# A minibinder against the helical face of a WXG100 protein

The binder covered a long surface formed by two helices of the target and the loop joining them. Aliphatic and aromatic side chains ran along this face, interspersed with polar ones. The target was a WXG100 family type VII secretion protein from Pseudogracilibacillus auburnensis. All structures and binding outcomes below were computational predictions, and none was measured in an assay.

Target sequence: MDVIIDSKKLAEAKQIASNIETSIKRTEMYCGTLVSTVASSSWKGKSRDAFLSYIEIIEGYHKDLTSAVQLQTQALNNLERYINEFSKDNRVSRIRNL

Starting binder sequence: MTKEEVKKEYKKHKKKNKKFLKDIDLIEDEDLKEKVLKIYKSEQDLIENFVNNDDEESFEIAKKYLELVDEFFKKLLELIKEDEE

In silico complex, binder last:
Amino acid sequence: MDVIIDSKKLAEAKQIASNIETSIKRTEMYCGTLVSTVASSSWKGKSRDAFLSYIEIIEGYHKDLTSAVQLQTQALNNLERYINEFSKDNRVSRIRNL
Amino acid sequence: MTKEEVKKEYKKHKKKNKKFLKDIDLIEDEDLKEKVLKIYKSEQDLIENFVNNDDEESFEIAKKYLELVDEFFKKLLELIKEDEE
């Protein structure tokens, strides 16, 4: 079994996680703009309150998604650091054996 | 949950896209329509990124998110329609 980590796959995974965080931030910005639009409109009553409550629900889930992606990004960064330290140790080991 | 199961759920979600876009286009308030459309497109981009993420834990999150987004826009558009009537 080969346990070699593909550095290209690692970089791609980090980029996907970064793209997800950027997409969440953009979506949260648009949700804020929508809330402001509804708040300044003539829309009143329980349907307006329900509308805004649904936006709050999706915004809460966006925070959960952000937390999950940040944990993934942290794990990917830790893996990258371990790979770099392993590569440094291999160069030191070769020097000593000479 | 497998990557194939998530892809299947994603296809079910995408089948609804044409109807959602048609319902958004029917919104009378042009400012509201523009903002709802931006959120809808942004949510679709986010879903696609999650579906393409090869992390098994992300697949479970993506499935729950697909279901939530569908319900969210269904309810949001119903409430807008009721207000504009």

Helix 2 of the 85-residue binder lay mainly along the target's first helix, and helix 3 along the second. Each design was compared with its parent, the best design up to that point. Mutations always refer to the binder.

## The middle of helix 2

The first design combined L46F and I80W. L46 had packed against target S23 and I24, and I80 against target W43 and F51. Introduced into the parent, the pair severely impaired predicted binding. No reliable pose emerged. One or both aromatic rings may have been too large for the available space.

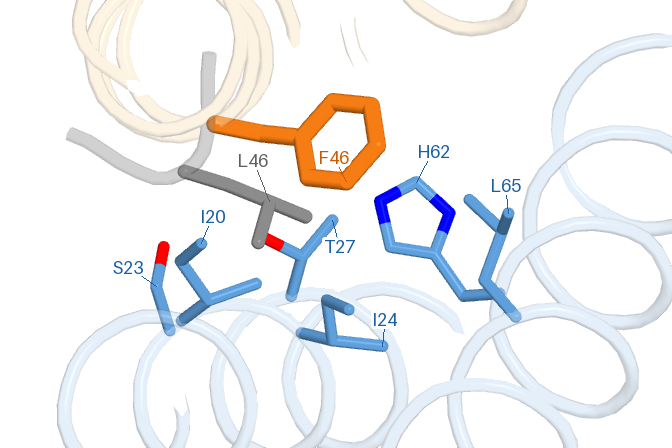
L46F near target I20, S23, I24, T27, H62 and L65, with the old side chain in gray, the new one in orange and target residues in blue. Throughout, dashed lines are the polar contacts of just the one model drawn; the text follows the consensus of the predictions, so the two can differ.

The next design paired D45E with F50L. D45 had made no stable target contact, while F50 had rested on target I20, L65 and V69. Predicted binding was up sharply, and this design became the parent. E45 formed a salt bridge with target R26, plausibly through its longer reach, and L50 retained I20 and L65 but not V69. The gain could not be assigned to either mutation alone.

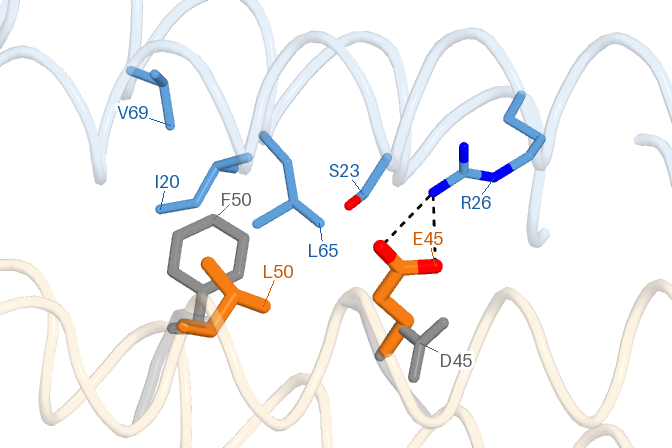
F50L and D45E with target I20, S23, R26, L65 and V69.

## The aromatic patches and central contacts

K75Y replaced a lysine lying against target Y54. For this variant, predicted affinity fell steeply. The complex could not be modelled with confidence. A flexible lysine can lay its methylene groups on a ring while leaving its charge in water, which a rigid tyrosine may have been unable to imitate.

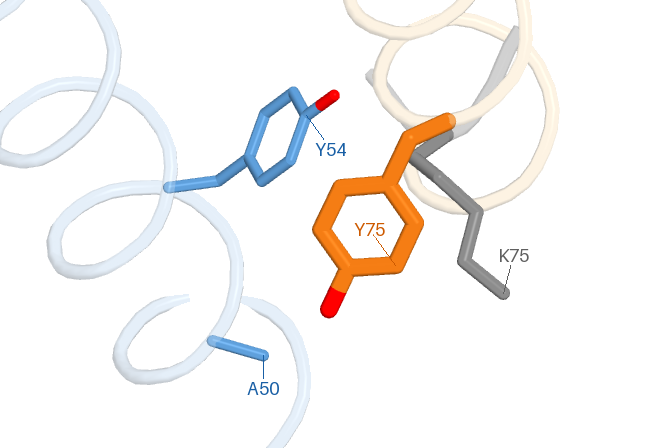
K75Y beside target A50 and Y54.

K35E and K38D reversed two charges. K35 had contacted target T33, L34 and T37, and K38 had contacted target Y30. The pair was a heavy loser for predicted binding. Both new residues touched the same partners, so the contacts did not explain the loss. The added negative charge may have been unfavorable against the target or within the already acidic binder.

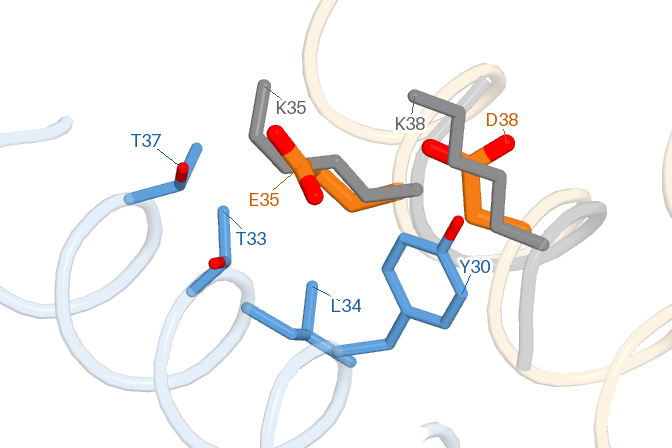
K35E and K38D with target Y30, T33, L34 and T37.

L46E was combined with F72S. In this parent L46 packed on target I20, S23 and I24, and F72 on target Y54, I55 and I58. Next to the parent, the variant was predicted to bind far worse. It had no dependable pose. Both mutations put polar groups against largely nonpolar surface, probably sacrificing packing and making burial costly.

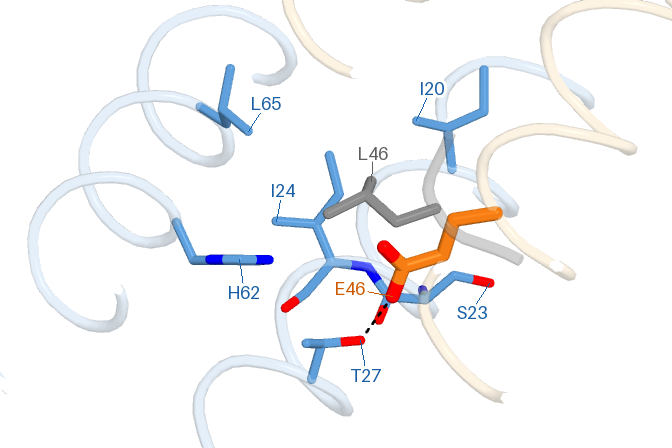
L46E among target I20, S23, I24, T27, H62 and L65.

L76Y enlarged a leucine that packed on target F51. With this mutation, binding was expected to decrease greatly. The binder's placement became uncertain, suggesting that the site accommodated tyrosine's bulk or hydroxyl poorly.

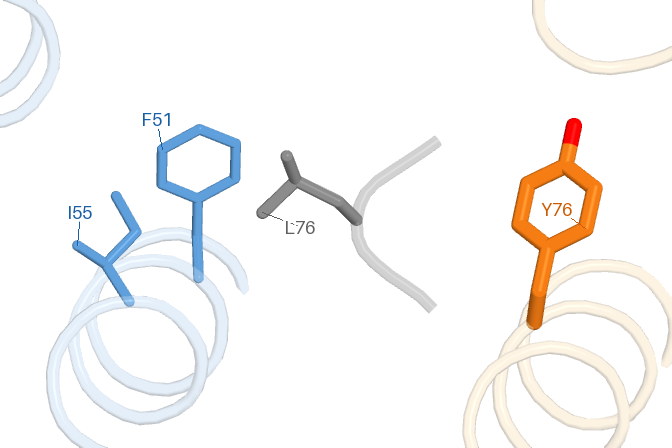
L76Y laid onto the parent's pose, with target F51 and I55.

L46I changed the branching of the leucine on target I20, S23 and I24. Swapped into the parent, it boosted predicted binding and was carried forward. I46 kept S23 and I24 but left I20. Binder N49 also lost a hydrogen bond to target S23, and binder N53 its packing on I20. These losses did not account for the improvement, although the branched shape may have fitted more snugly.

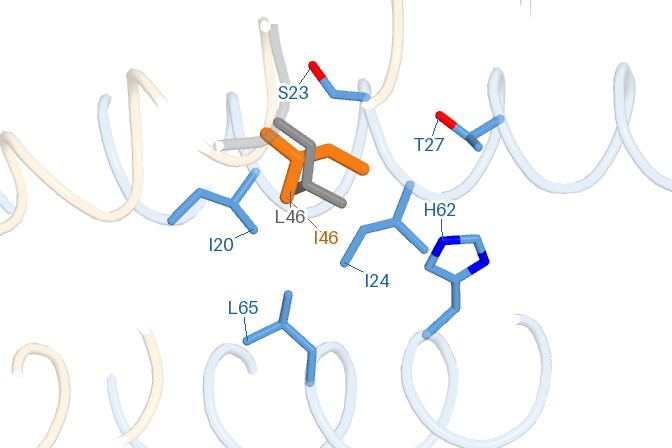
L46I among target I20, S23, I24, T27, H62 and L65.

## Along helix 3 and the end of helix 2

Y65H and D83L were made together. Binder Y65 had hydrogen-bonded to target H62 and packed on H62 and L65, while D83 had lain against target W43. Predicted binding was down substantially. H65 turned to target Y61 for packing and a hydrogen bond, and L83 touched target W43, S47 and R48. Binder L32 and L76 gained contacts, but E43, L50 and N53 lost theirs with target T27, L65 and Q72, respectively. The binder seemed to have shifted, favoring one end of the interface at the other's expense.

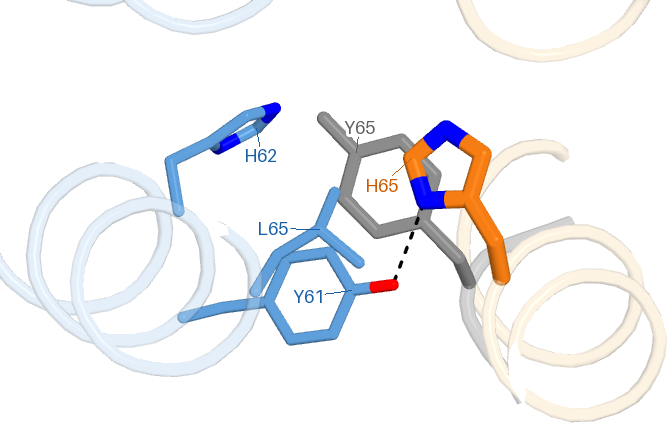
Y65H with target Y61, H62 and L65.

E45F and F72R altered the salt bridge partner of target R26 and the ring on target Y54, I55 and I58. Predicted affinity fell far below the parent's, and no credible pose was found. A charged arginine on that hydrophobic patch was a likely cause, though it was not separated from E45F.

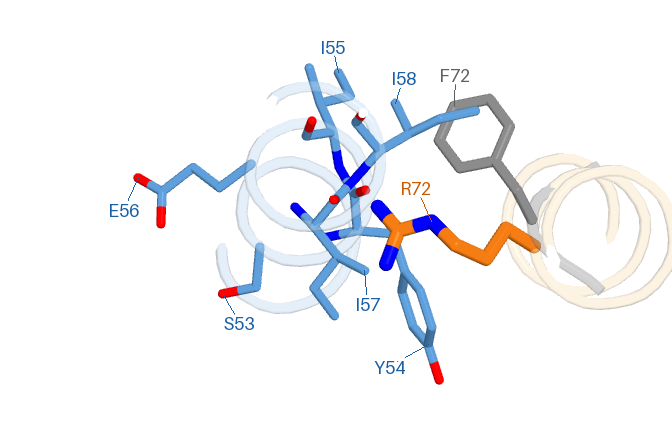
F72R laid onto the parent's pose, with target Y54, I55, I58 and their neighbors.

I46V accompanied N49T. I46 had packed on target S23 and I24, while N49 now hydrogen-bonded to target N19 and touched I20. The combination was a major loser in predicted binding. Its position on the target was poorly defined. Shorter side chains may have left gaps, and both new residues are relatively weak helix formers.

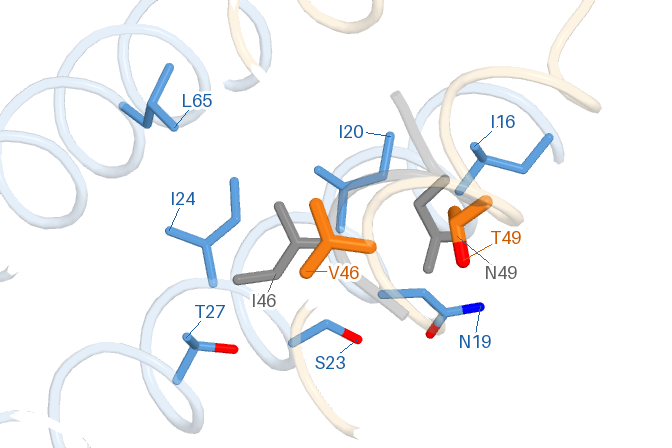
I46V and N49T with target I16, N19, I20, S23, I24, T27 and L65.

L76A trimmed the leucine on target F51. This variant was predicted to bind worse than the parent. Alanine still touched F51 and binder Y65 gained target Y61, but hydrogen bonds from binder E43 to target H62 and from binder N53 to target Q72 disappeared. Binder L50 also left target L65. Together with L76Y, this suggested that a medium-sized hydrophobe set the proper spacing here.

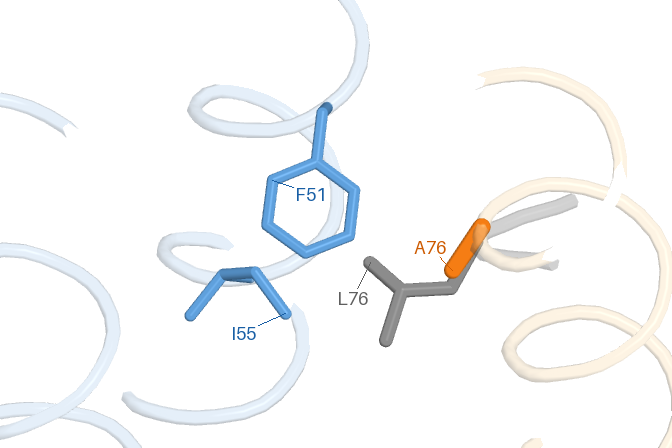
L76A with target F51 and I55.

## The polar contacts

E45T was paired with S58N. E45 had formed the salt bridge to target R26, and S58 had only grazed target Q72. Binding was expected to stay about level, and the parent was retained. T45 lost the bridge and merely brushed target S23, while N58 hydrogen-bonded to Q72. Either the effects offset each other or neither contact contributed much.

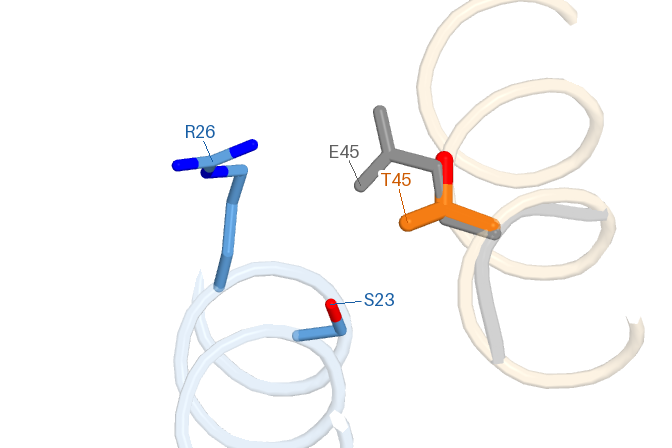
E45T with target S23 and R26.

S42G removed a side chain that hydrogen-bonded to target T27 and the backbone of S23, and packed on T27 and Y30. It left predicted binding essentially unaltered and was not kept. G42 made only glancing contact with S23 and T27. Binder E43 lost its packing on T27, and binder L76 gained target I55. The serine's hydrogen bonds apparently added little, perhaps because they only replaced bonds to water.

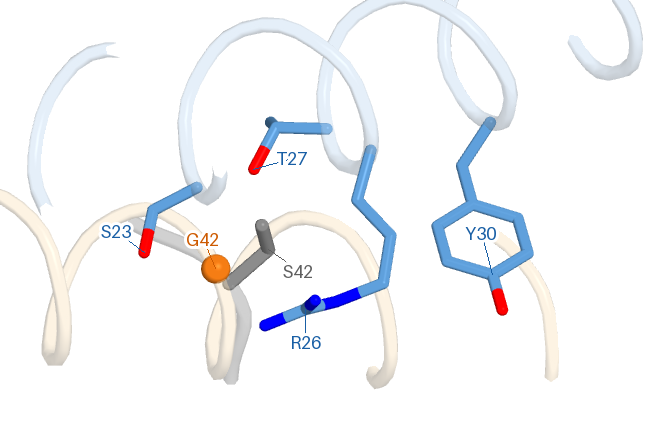
S42G with target S23, R26, T27 and Y30.

E43D was combined with E45K. Binder E43 had packed on target T27 and hydrogen-bonded to H62, and E45 had paired with target R26. Predicted binding was down by a wide margin. D43 kept the hydrogen bond but not the packing, while K45 placed a positive charge near R26. Binder Y65 gained target Y61, but L50 lost target L65 and N53 its bond to Q72. Charge repulsion and the shorter acid could each have contributed.

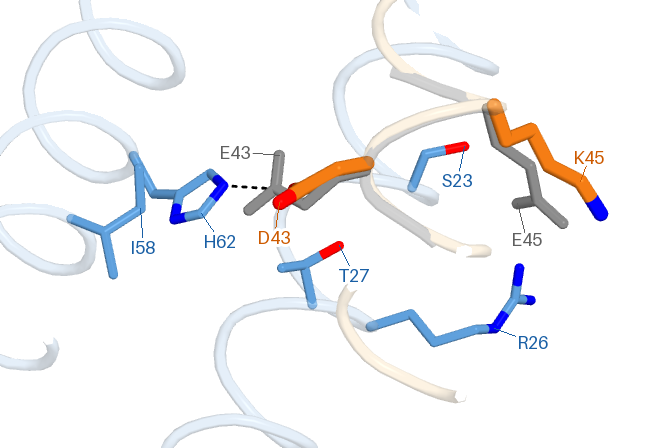
E43D and E45K with target S23, R26, T27, I58 and H62.

N49L was tested with L76Y. N49 had hydrogen-bonded to target N19 and touched I20, and L76 had packed on target F51. Predicted affinity fell markedly. L49 packed on N19 and I20 without the hydrogen bond, and Y76 remained on F51. Binder E43 lost both target T27 and H62, and binder L50 lost target L65. L76Y had been damaging alone in an earlier parent, so it might have sufficed to cause this loss.

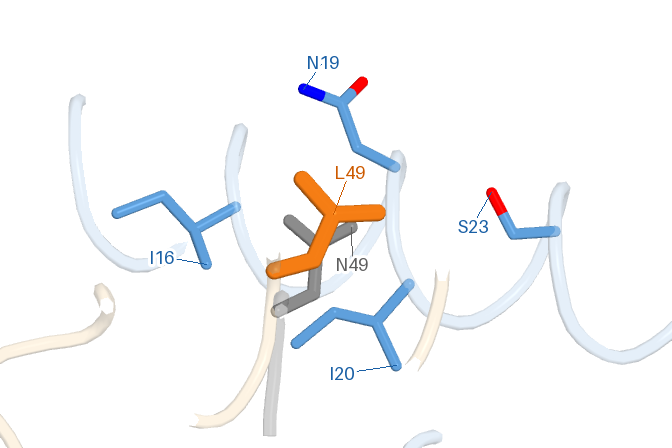
N49L with target I16, N19, I20 and S23.

## Toward the target's connecting loop

L32N replaced a leucine in only marginal contact with target L34, V38 and F51. It was a severe loser for predicted binding, and no convincing pose remained. Such light contacts hardly explained the effect. The leucine may have shielded the nonpolar patch or supported the binder's own fold.

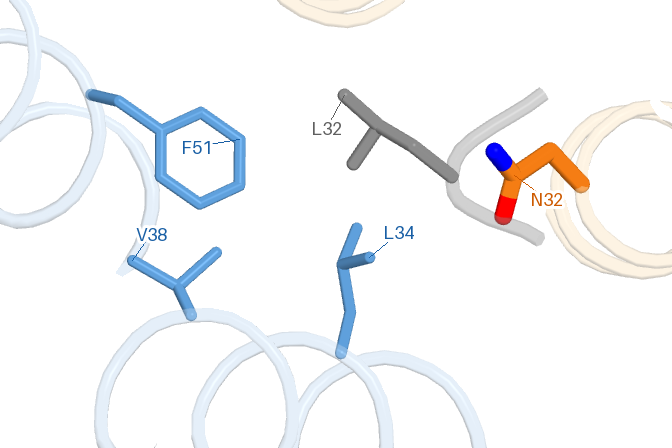
L32N near target L34, V38 and F51.

L32R placed a long, charged residue at that same position near target L34, V38 and F51. The variant was predicted to bind worse than the parent. R32 packed on target W43, and binder Y65 gained target Y61. Arginine's aliphatic stem may have partly substituted for leucine, which would explain a smaller penalty than with asparagine.

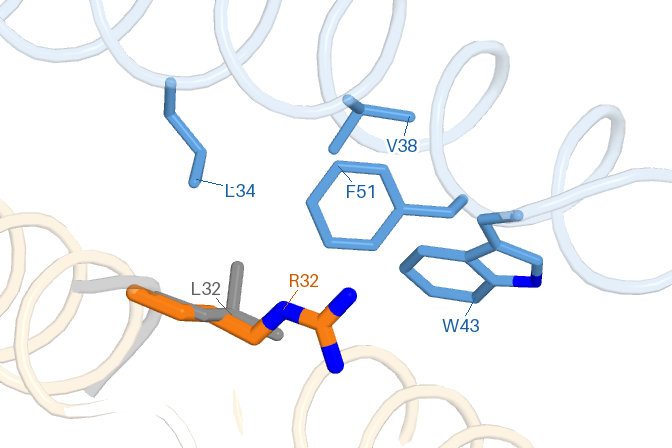
L32R with target L34, V38, W43 and F51.

I39L was paired with L68A. I39 had packed on target Y30, C31 and L34, and L68 on target Y61. With both mutations, binding was expected to increase, and the design became the parent. L39 kept Y30 and C31, and binder A68 still touched Y61. New packing joined binder E45 to target S23, N53 to I20, and Y65 to Y61. The helices may have settled closer to the target, although neither mutation was tested alone.

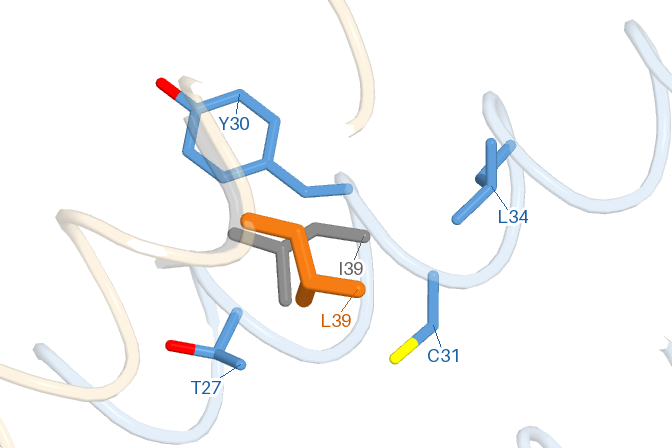
I39L with target T27, Y30, C31 and L34.

E45H was combined with L79V. E45 had packed on target S23 and paired with R26, while L79 had spanned target W43, S47, A50, F51 and Y54. Predicted binding was scarcely altered, so the parent stood. H45 only skimmed S23, and V79 retained just F51 and Y54. Binder L39 picked up target L34 as V36 lost it, and binder I80 left target W43. The salt bridge and the outer contacts of L79 therefore appeared dispensable in this combination.

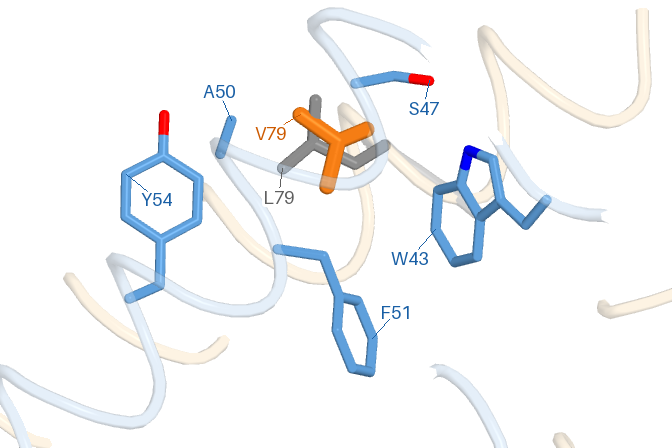
L79V with target W43, S47, A50, F51 and Y54.

## The complete interface

The best design carried I39L, D45E, L46I, F50L and L68A. It was predicted to bind far better than the starting design, with a confidently modelled interface.

Final binder sequence: MTKEEVKKEYKKHKKKNKKFLKDIDLIEDEDLKEKVLKLYKSEQEIIENLVNNDDEESFEIAKKYLEAVDEFFKKLLELIKEDEE

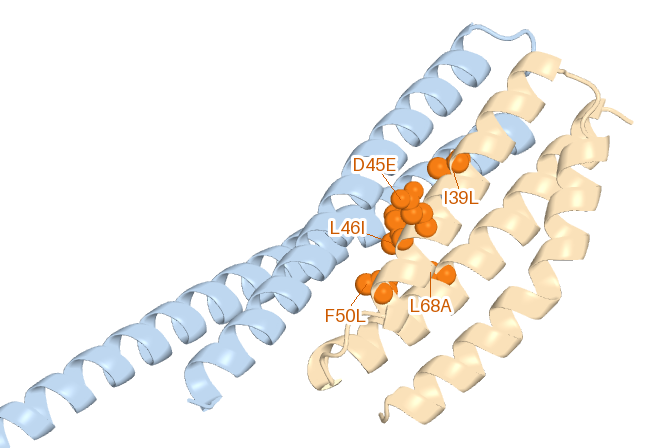
The final complex, with the target in pale blue, the binder in pale orange and side chains differing from the start as orange spheres.

The predictions favored closely fitted hydrophobic residues along both binder helices. On helix 2, these were isoleucine at 46 against target S23, I24 and T27, leucine at 50 against I20 and L65, leucine at 39 against Y30 and C31, and the peripheral leucine at 32. On helix 3, F72 covered target Y54, I55 and I58, while L76, L79 and I80 gathered around target F51. The evidence was most direct at binder positions 32, 46, 75 and 76, where single mutations favored leucine, isoleucine, lysine and leucine, respectively.

Paired mutations gave less certain support for a small residue at binder position 68, lysines at 35 and 38, and retaining E43 and Y65 as hydrogen-bond partners of target H62. Binder positions 42 and 45 were more permissive, although glutamate at 45 complemented target R26. The predictions disfavored tyrosine at 75 or 76, alanine at 76 and polar residues at 32. They also argued against designs with polar or charged groups at 46 or 72, larger aromatics at 46 and 80, or a positive charge facing target R26.